# Side-chain changes in a nanobody directed at a heavy metal-binding domain-containing protein

A surface that mixes exposed backbone, nonpolar patches and charged side chains poses a chemical problem: a binder must cover the nonpolar groups while compensating the polar ones for the water they lose. The target here, a heavy metal-binding domain-containing protein from *Actinacidiphila oryziradicis*, presents such a site across a helix, strands and loops. All structures and binding effects described below are computed rather than measured.

Target sequence: MEMHTTDGLPIPDHRPLTKAWLVWEEAAGGETASVFAGLKQKAADQGADAIVGVRLIVSASDGYLKWVAYGTALRHSGV

Starting nanobody: EVQLVESGGGLVQAGGSLRLSCAASGSSFELSLLRWYRQAPGKQRELVASIGFNGRTEYVDSVKGRFTISRDNAENTLYLQMNSLKPEDTAVYYCWDGLGFFGAKGYWGQGTQVTVSS

Numbering runs sequentially along each chain. In the starting model, binder Leu31 (CDR1) and Phe53 (CDR2) form backbone hydrogen bonds with target Ile51 and Asp49, respectively. Binder Glu30, Arg35 and Glu58 make salt bridges with target Lys40, Asp13 and Arg75. Each mutant derives from the running best, initially this design.

## Leu33Arg/Glu58Phe

Leu33Arg/Glu58Phe is predicted to impair binding severely. Binder Leu33 originally rests against target Asp49 and His76, while Glu58 pairs with target Arg75 and hydrogen-bonds to the Val79 backbone. The mutant cannot be placed reliably. Burying a charge or losing the salt bridge could be responsible.

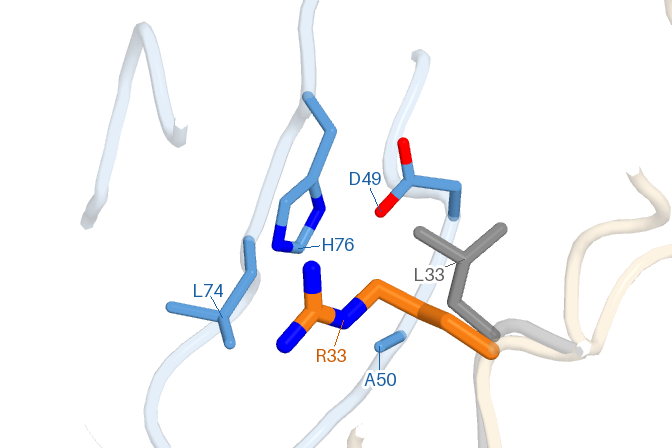
Leu33Arg superimposed on the earlier pose, with the old side chain gray, the new one orange, and target Asp49, Ala50, Leu74 and His76 blue. In every panel, a dashed line is a polar contact in that particular model; the text follows the consensus of the predictions, so the two can differ.

## Gly52Glu/Phe53Tyr

The Gly52Glu/Phe53Tyr mutant's predicted affinity sinks far below the running best. Binder Gly52 grazes target Asp49, and Phe53 lies between the target helix (Lys40, Ala43, Ala44) and residues Ala48 to Ile51. No dependable pose emerges. Glutamate may repel Asp49, or the tyrosine hydroxyl may suit this alanine-rich patch poorly.

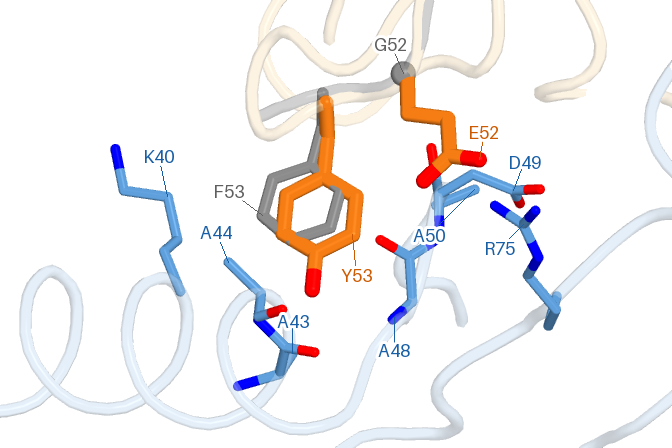
Gly52Glu/Phe53Tyr superimposed on the earlier pose, near target Lys40, Ala43, Ala44 and Asp49.

## Phe102Gly

Under Phe102Gly, the interface is expected to become neither stronger nor weaker. Removing this CDR3 ring ends its contact with target Leu17, which apparently contributes little. The change is not retained.

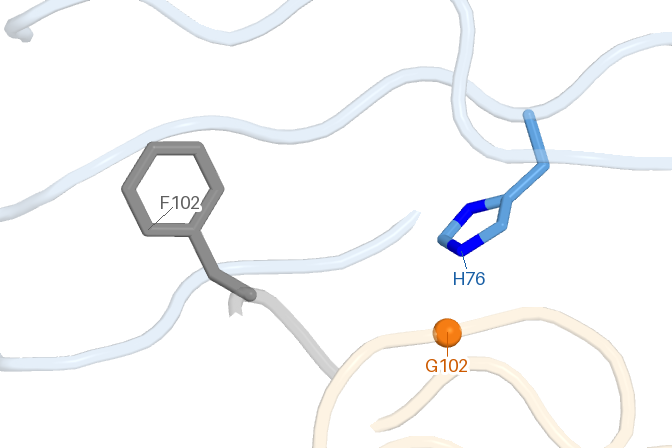
Phe102Gly near target His76, with the old binder superimposed on the new pose.

## Gly52Asn

The Gly52Asn mutant, set against the running best, is modelled as an equivalent binder. Asparagine meets target Asp49 more fully than glycine does, and binder Arg56 no longer sits near the like-charged target Arg75. Neither difference brings an evident gain, so glycine stays.

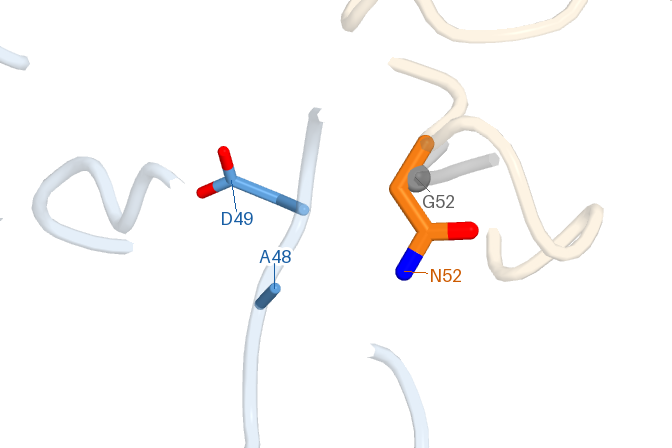
Gly52Asn beside target Ala48 and Asp49.

## Ser32Leu

Consider Ser32Leu, which is predicted to hurt binding greatly. Binder Ser32 only brushes target Asp49 and Ala50, yet leucine leaves the complex without a convincing arrangement. There may be too little room for a large side chain beside the strand.

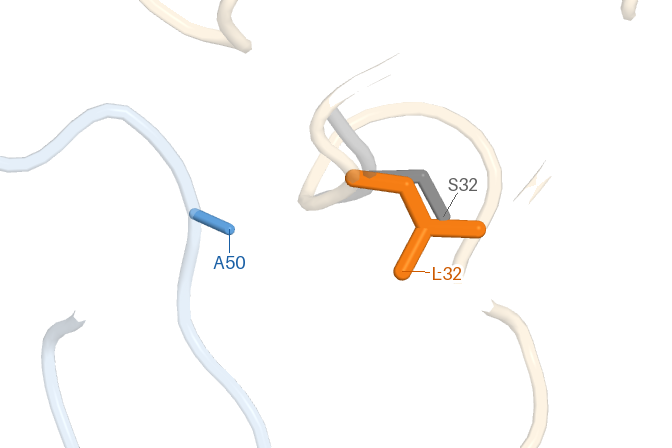
Ser32Leu beside target Ala50.

## Leu31Phe/Leu99Pro

The computed effect of Leu31Phe/Leu99Pro is strongly unfavorable. Binder Leu31 contacts target Lys40 and Ile51, whereas Leu99 in CDR3 has no consistent partner. The mutant's placement is uncertain. Proline may distort CDR3, but its effect cannot be separated here from that of the ring.

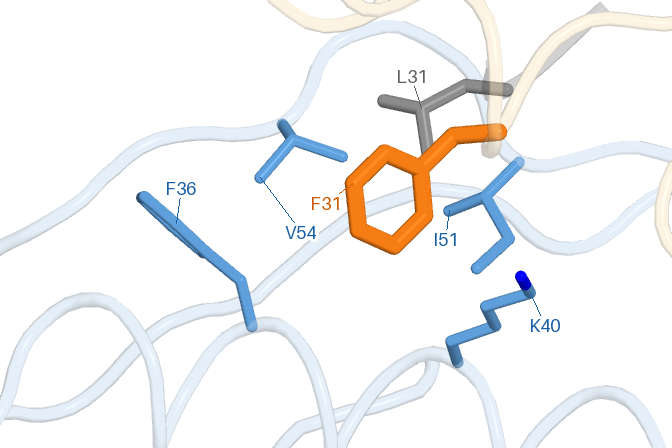
Leu31Phe among target Phe36, Lys40, Ile51 and Val54.

## Leu33Phe

Leu33Phe is predicted to impair binding. Leucine's fit against target Asp49 and His76 gives way to an unreliable pose, suggesting that a rigid aromatic ring is too bulky here.

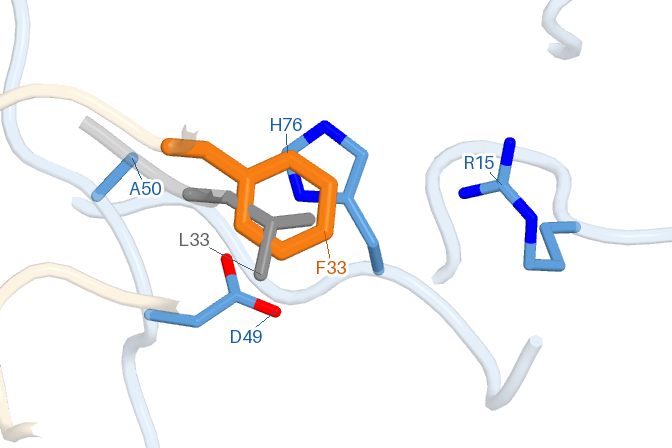
Leu33Phe near target Arg15, Asp49, Ala50 and His76.

## Leu33Phe/Arg35Tyr/Phe53Leu

The modelled affinity of Leu33Phe/Arg35Tyr/Phe53Leu falls far below the running best. The mutant, which has no trustworthy pose, repeats the unfavorable ring, removes the charge that pairs with target Asp13, and shrinks the side chain facing the target helix. It fares worse than Leu33Phe alone, although neither added change is isolated.

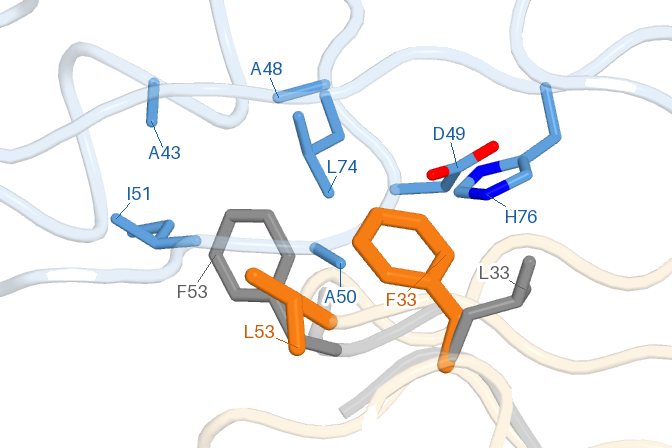
Leu33Phe and Phe53Leu superimposed on the earlier pose, near target Ala43, Asp49, Ile51 and His76.

## Tyr59Arg

Under Tyr59Arg, the predicted strength of the interface stays about the same. Tyrosine scarcely reaches target Val79 and arginine finds no lasting partner, consistent with a peripheral side chain. The starting design remains the running best.

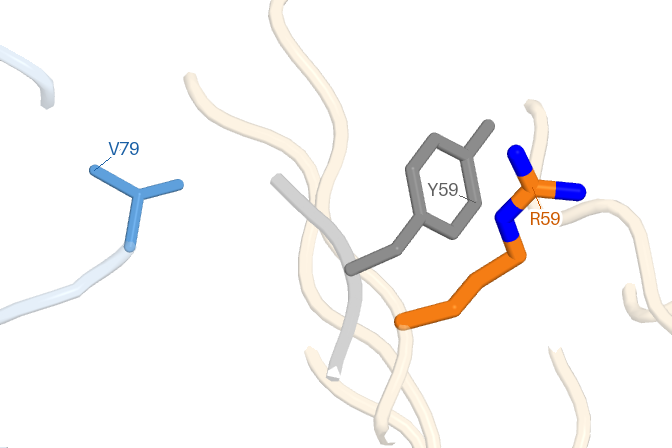
Tyr59Arg near target Val79.

## Gly98Ile/Leu99Asn

Compared with the running best, Gly98Ile/Leu99Asn is predicted to be a stronger binder. Neither original CDR3 residue engages the target consistently. Now Ile98 lies against target Leu74, while Asn99 touches target Val52 and hydrogen-bonds to the Ile51 backbone. The pose shifts: binder Asn54 exchanges contact with target Ala44 for a hydrogen bond to the Ala48 backbone, binder Glu30 gains packing against target Lys40, and binder Leu47 leaves target Val79.

Covering nonpolar surface while satisfying a backbone polar group plausibly explains the gain, though the credit cannot be divided. Both changes are carried forward.

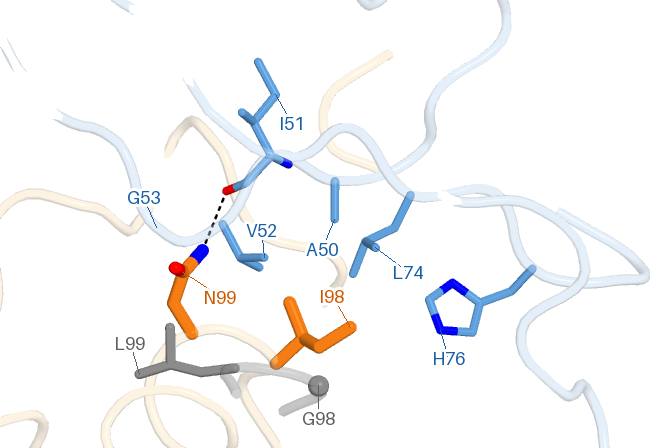
Gly98Ile/Leu99Asn near target Ile51, Val52, Leu74 and His76.

## Phe102Met

Phe102Met, in turn, leaves predicted binding essentially unchanged. In the running best, Phe102 touches target Met1. Methionine holds no regular contact, and binder Glu30 loses its packing against target Lys40. The ring again seems dispensable, but the change is not adopted.

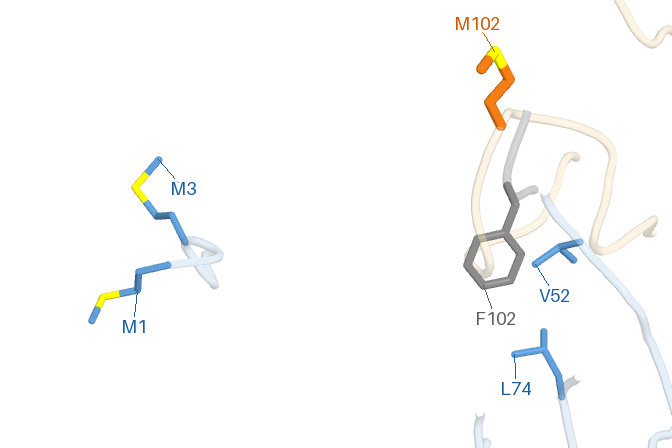
Phe102Met with target Met1, Met3, Val52 and Leu74.

## Leu31Phe

The computed effect of Leu31Phe is favorable. Phenylalanine preserves leucine's contacts with target Lys40, Ile51 and Val54, keeps the backbone bond to Ile51, and also reaches target Phe36. Fuller nonpolar packing seems to outweigh the loss of binder Asn54's hydrogen bond to target Ala48, and the change joins the running best.

This result casts suspicion on proline in Leu31Phe/Leu99Pro, although the ring may also depend on the revised CDR3.

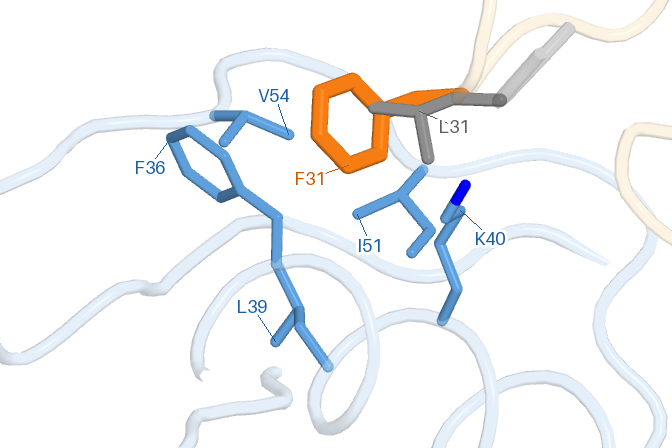
Leu31Phe among target Phe36, Leu39, Lys40, Ile51 and Val54.

## Phe102Trp/Ala104Pro

Phe102Trp/Ala104Pro is predicted to make no appreciable difference to binding. Neither ring at binder position 102 has a persistent partner in these models, and proline gives up alanine's contact with target Val52 at no apparent cost. Neither change is kept.

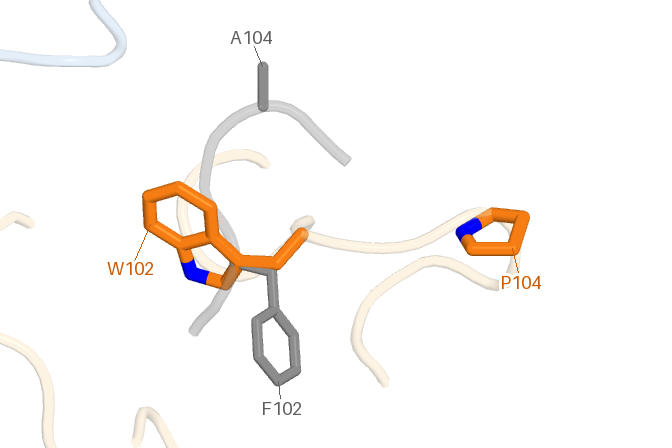
Phe102Trp/Ala104Pro, with the old binder superimposed on the new pose and no target residue close enough to draw.

## Phe53Leu

The Phe53Leu mutant's expected affinity stays level with the running best. Leucine retains the backbone bond to target Asp49 and contacts with Ala44 and Asp49 to Ile51, but no longer reaches Lys40, Ala43 or Ala48. Binder Glu30 also loses its salt bridge, and binder Arg35 its hydrogen bond to target Arg15. The contacts do not explain why these losses cost so little. Phenylalanine remains in the running best.

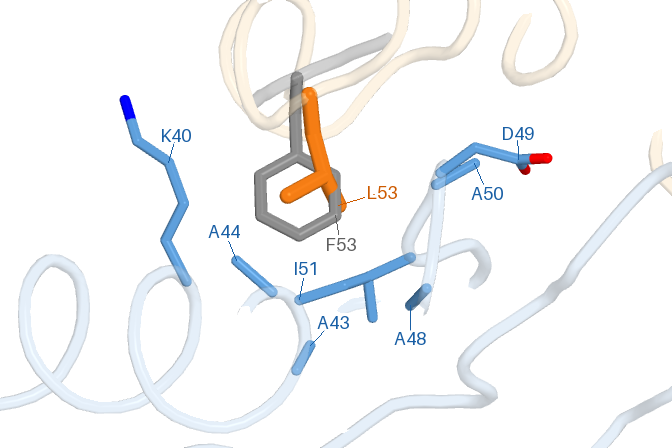
Phe53Leu among target Lys40, Ala43, Ala44 and Ala48 to Ile51.

## Phe31Thr/Leu33Val/Ser50Asn

Under Phe31Thr/Leu33Val/Ser50Asn, the interface is expected to become much weaker. Beforehand, binder Phe31 covers the patch around target Phe36, Leu33 meets target Asp49 and His76, and Ser50 skims target Val79. The mutant adopts no credible pose. Shorter, beta-branched residues at 31 and 33 may leave packing gaps, though Asn50 could also contribute.

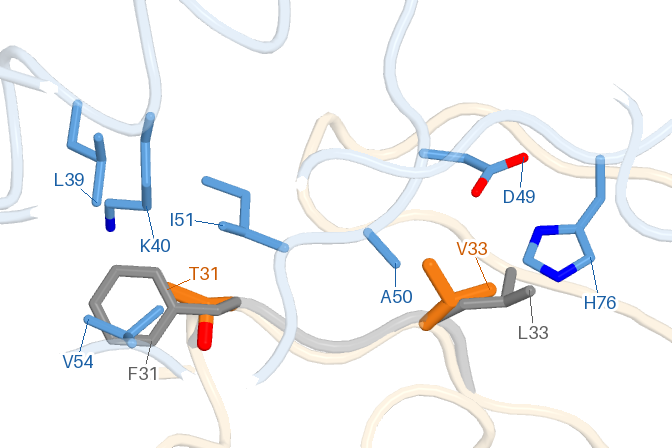
Phe31Thr and Leu33Val superimposed on the earlier pose, near target Lys40, Asp49, Ile51, Val54 and His76.

## Gly52Ser/Phe53Met/Glu58Asp

Set against the running best, Gly52Ser/Phe53Met/Glu58Asp is modelled as a stronger binder. Ser52 rests on target Asp49, which glycine hardly reaches, and flexible Met53 preserves all of phenylalanine's contacts. Glu58, which by now only lies against target Gly78 and Val79, becomes an aspartate that keeps Gly78 and forms a salt bridge with target Arg15.

Elsewhere, binder Arg56 gains a hydrogen bond to the target Val79 backbone, binder Glu30 trades its salt bridge with target Lys40 for a backbone hydrogen bond, and binder Leu33 leaves target Asp49. The new charge pair and closer packing may both help, but no change is isolated. All three are carried forward.

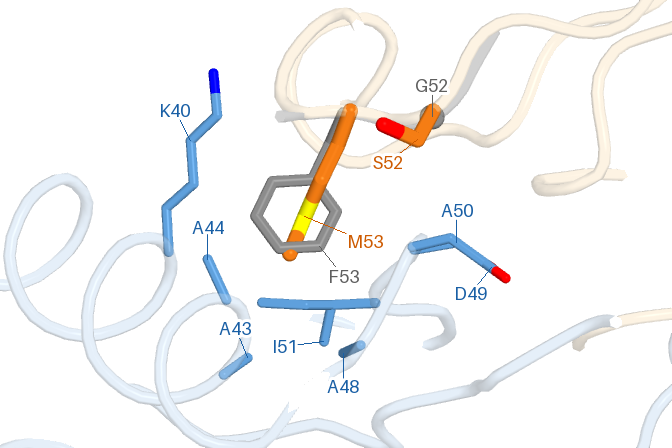
Gly52Ser and Phe53Met among target Lys40, Ala43, Ala44 and Ala48 to Ile51.

## Leu31Phe/Gly52Ser/Phe53Met/Glu58Asp/Gly98Ile/Leu99Asn

These accumulated changes give the overall best design, with a confidently modelled interface and far better predicted binding than the starting nanobody.

Final sequence: EVQLVESGGGLVQAGGSLRLSCAASGSSFEFSLLRWYRQAPGKQRELVASISMNGRTDYVDSVKGRFTISRDNAENTLYLQMNSLKPEDTAVYYCWDINGFFGAKGYWGQGTQVTVSS

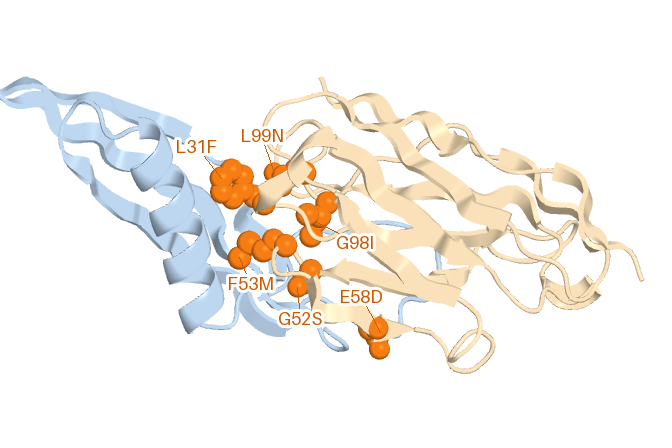
The final complex, with the target pale blue, the binder pale orange and the side chains that differ from the start as orange spheres.

The predictions favor a binder that hydrogen-bonds to the target backbone at Asp49 and Ile51 and surrounds those bonds with nonpolar packing. On the binder, this means phenylalanine at 31, reaching target Phe36, and a hydrophobic residue at 53, where phenylalanine, leucine and methionine are all accommodated. In CDR3, they favor Ile98 together with Asn99, covering target Leu74 and Val52. Toward the edge, the best model sets binder Ser52 against target Asp49 and pairs binder Arg35 and Asp58 with target Asp13 and Arg15.

The predictions disfavor added bulk at binder positions 32 and 33, where serine and leucine remain preferred. Glutamate at 52, tyrosine at 53, proline at 99 and smaller residues at 31 and 33 warrant caution, although each appears only in combination. The side chains tried at 59, 102 and 104 offer no predicted gain.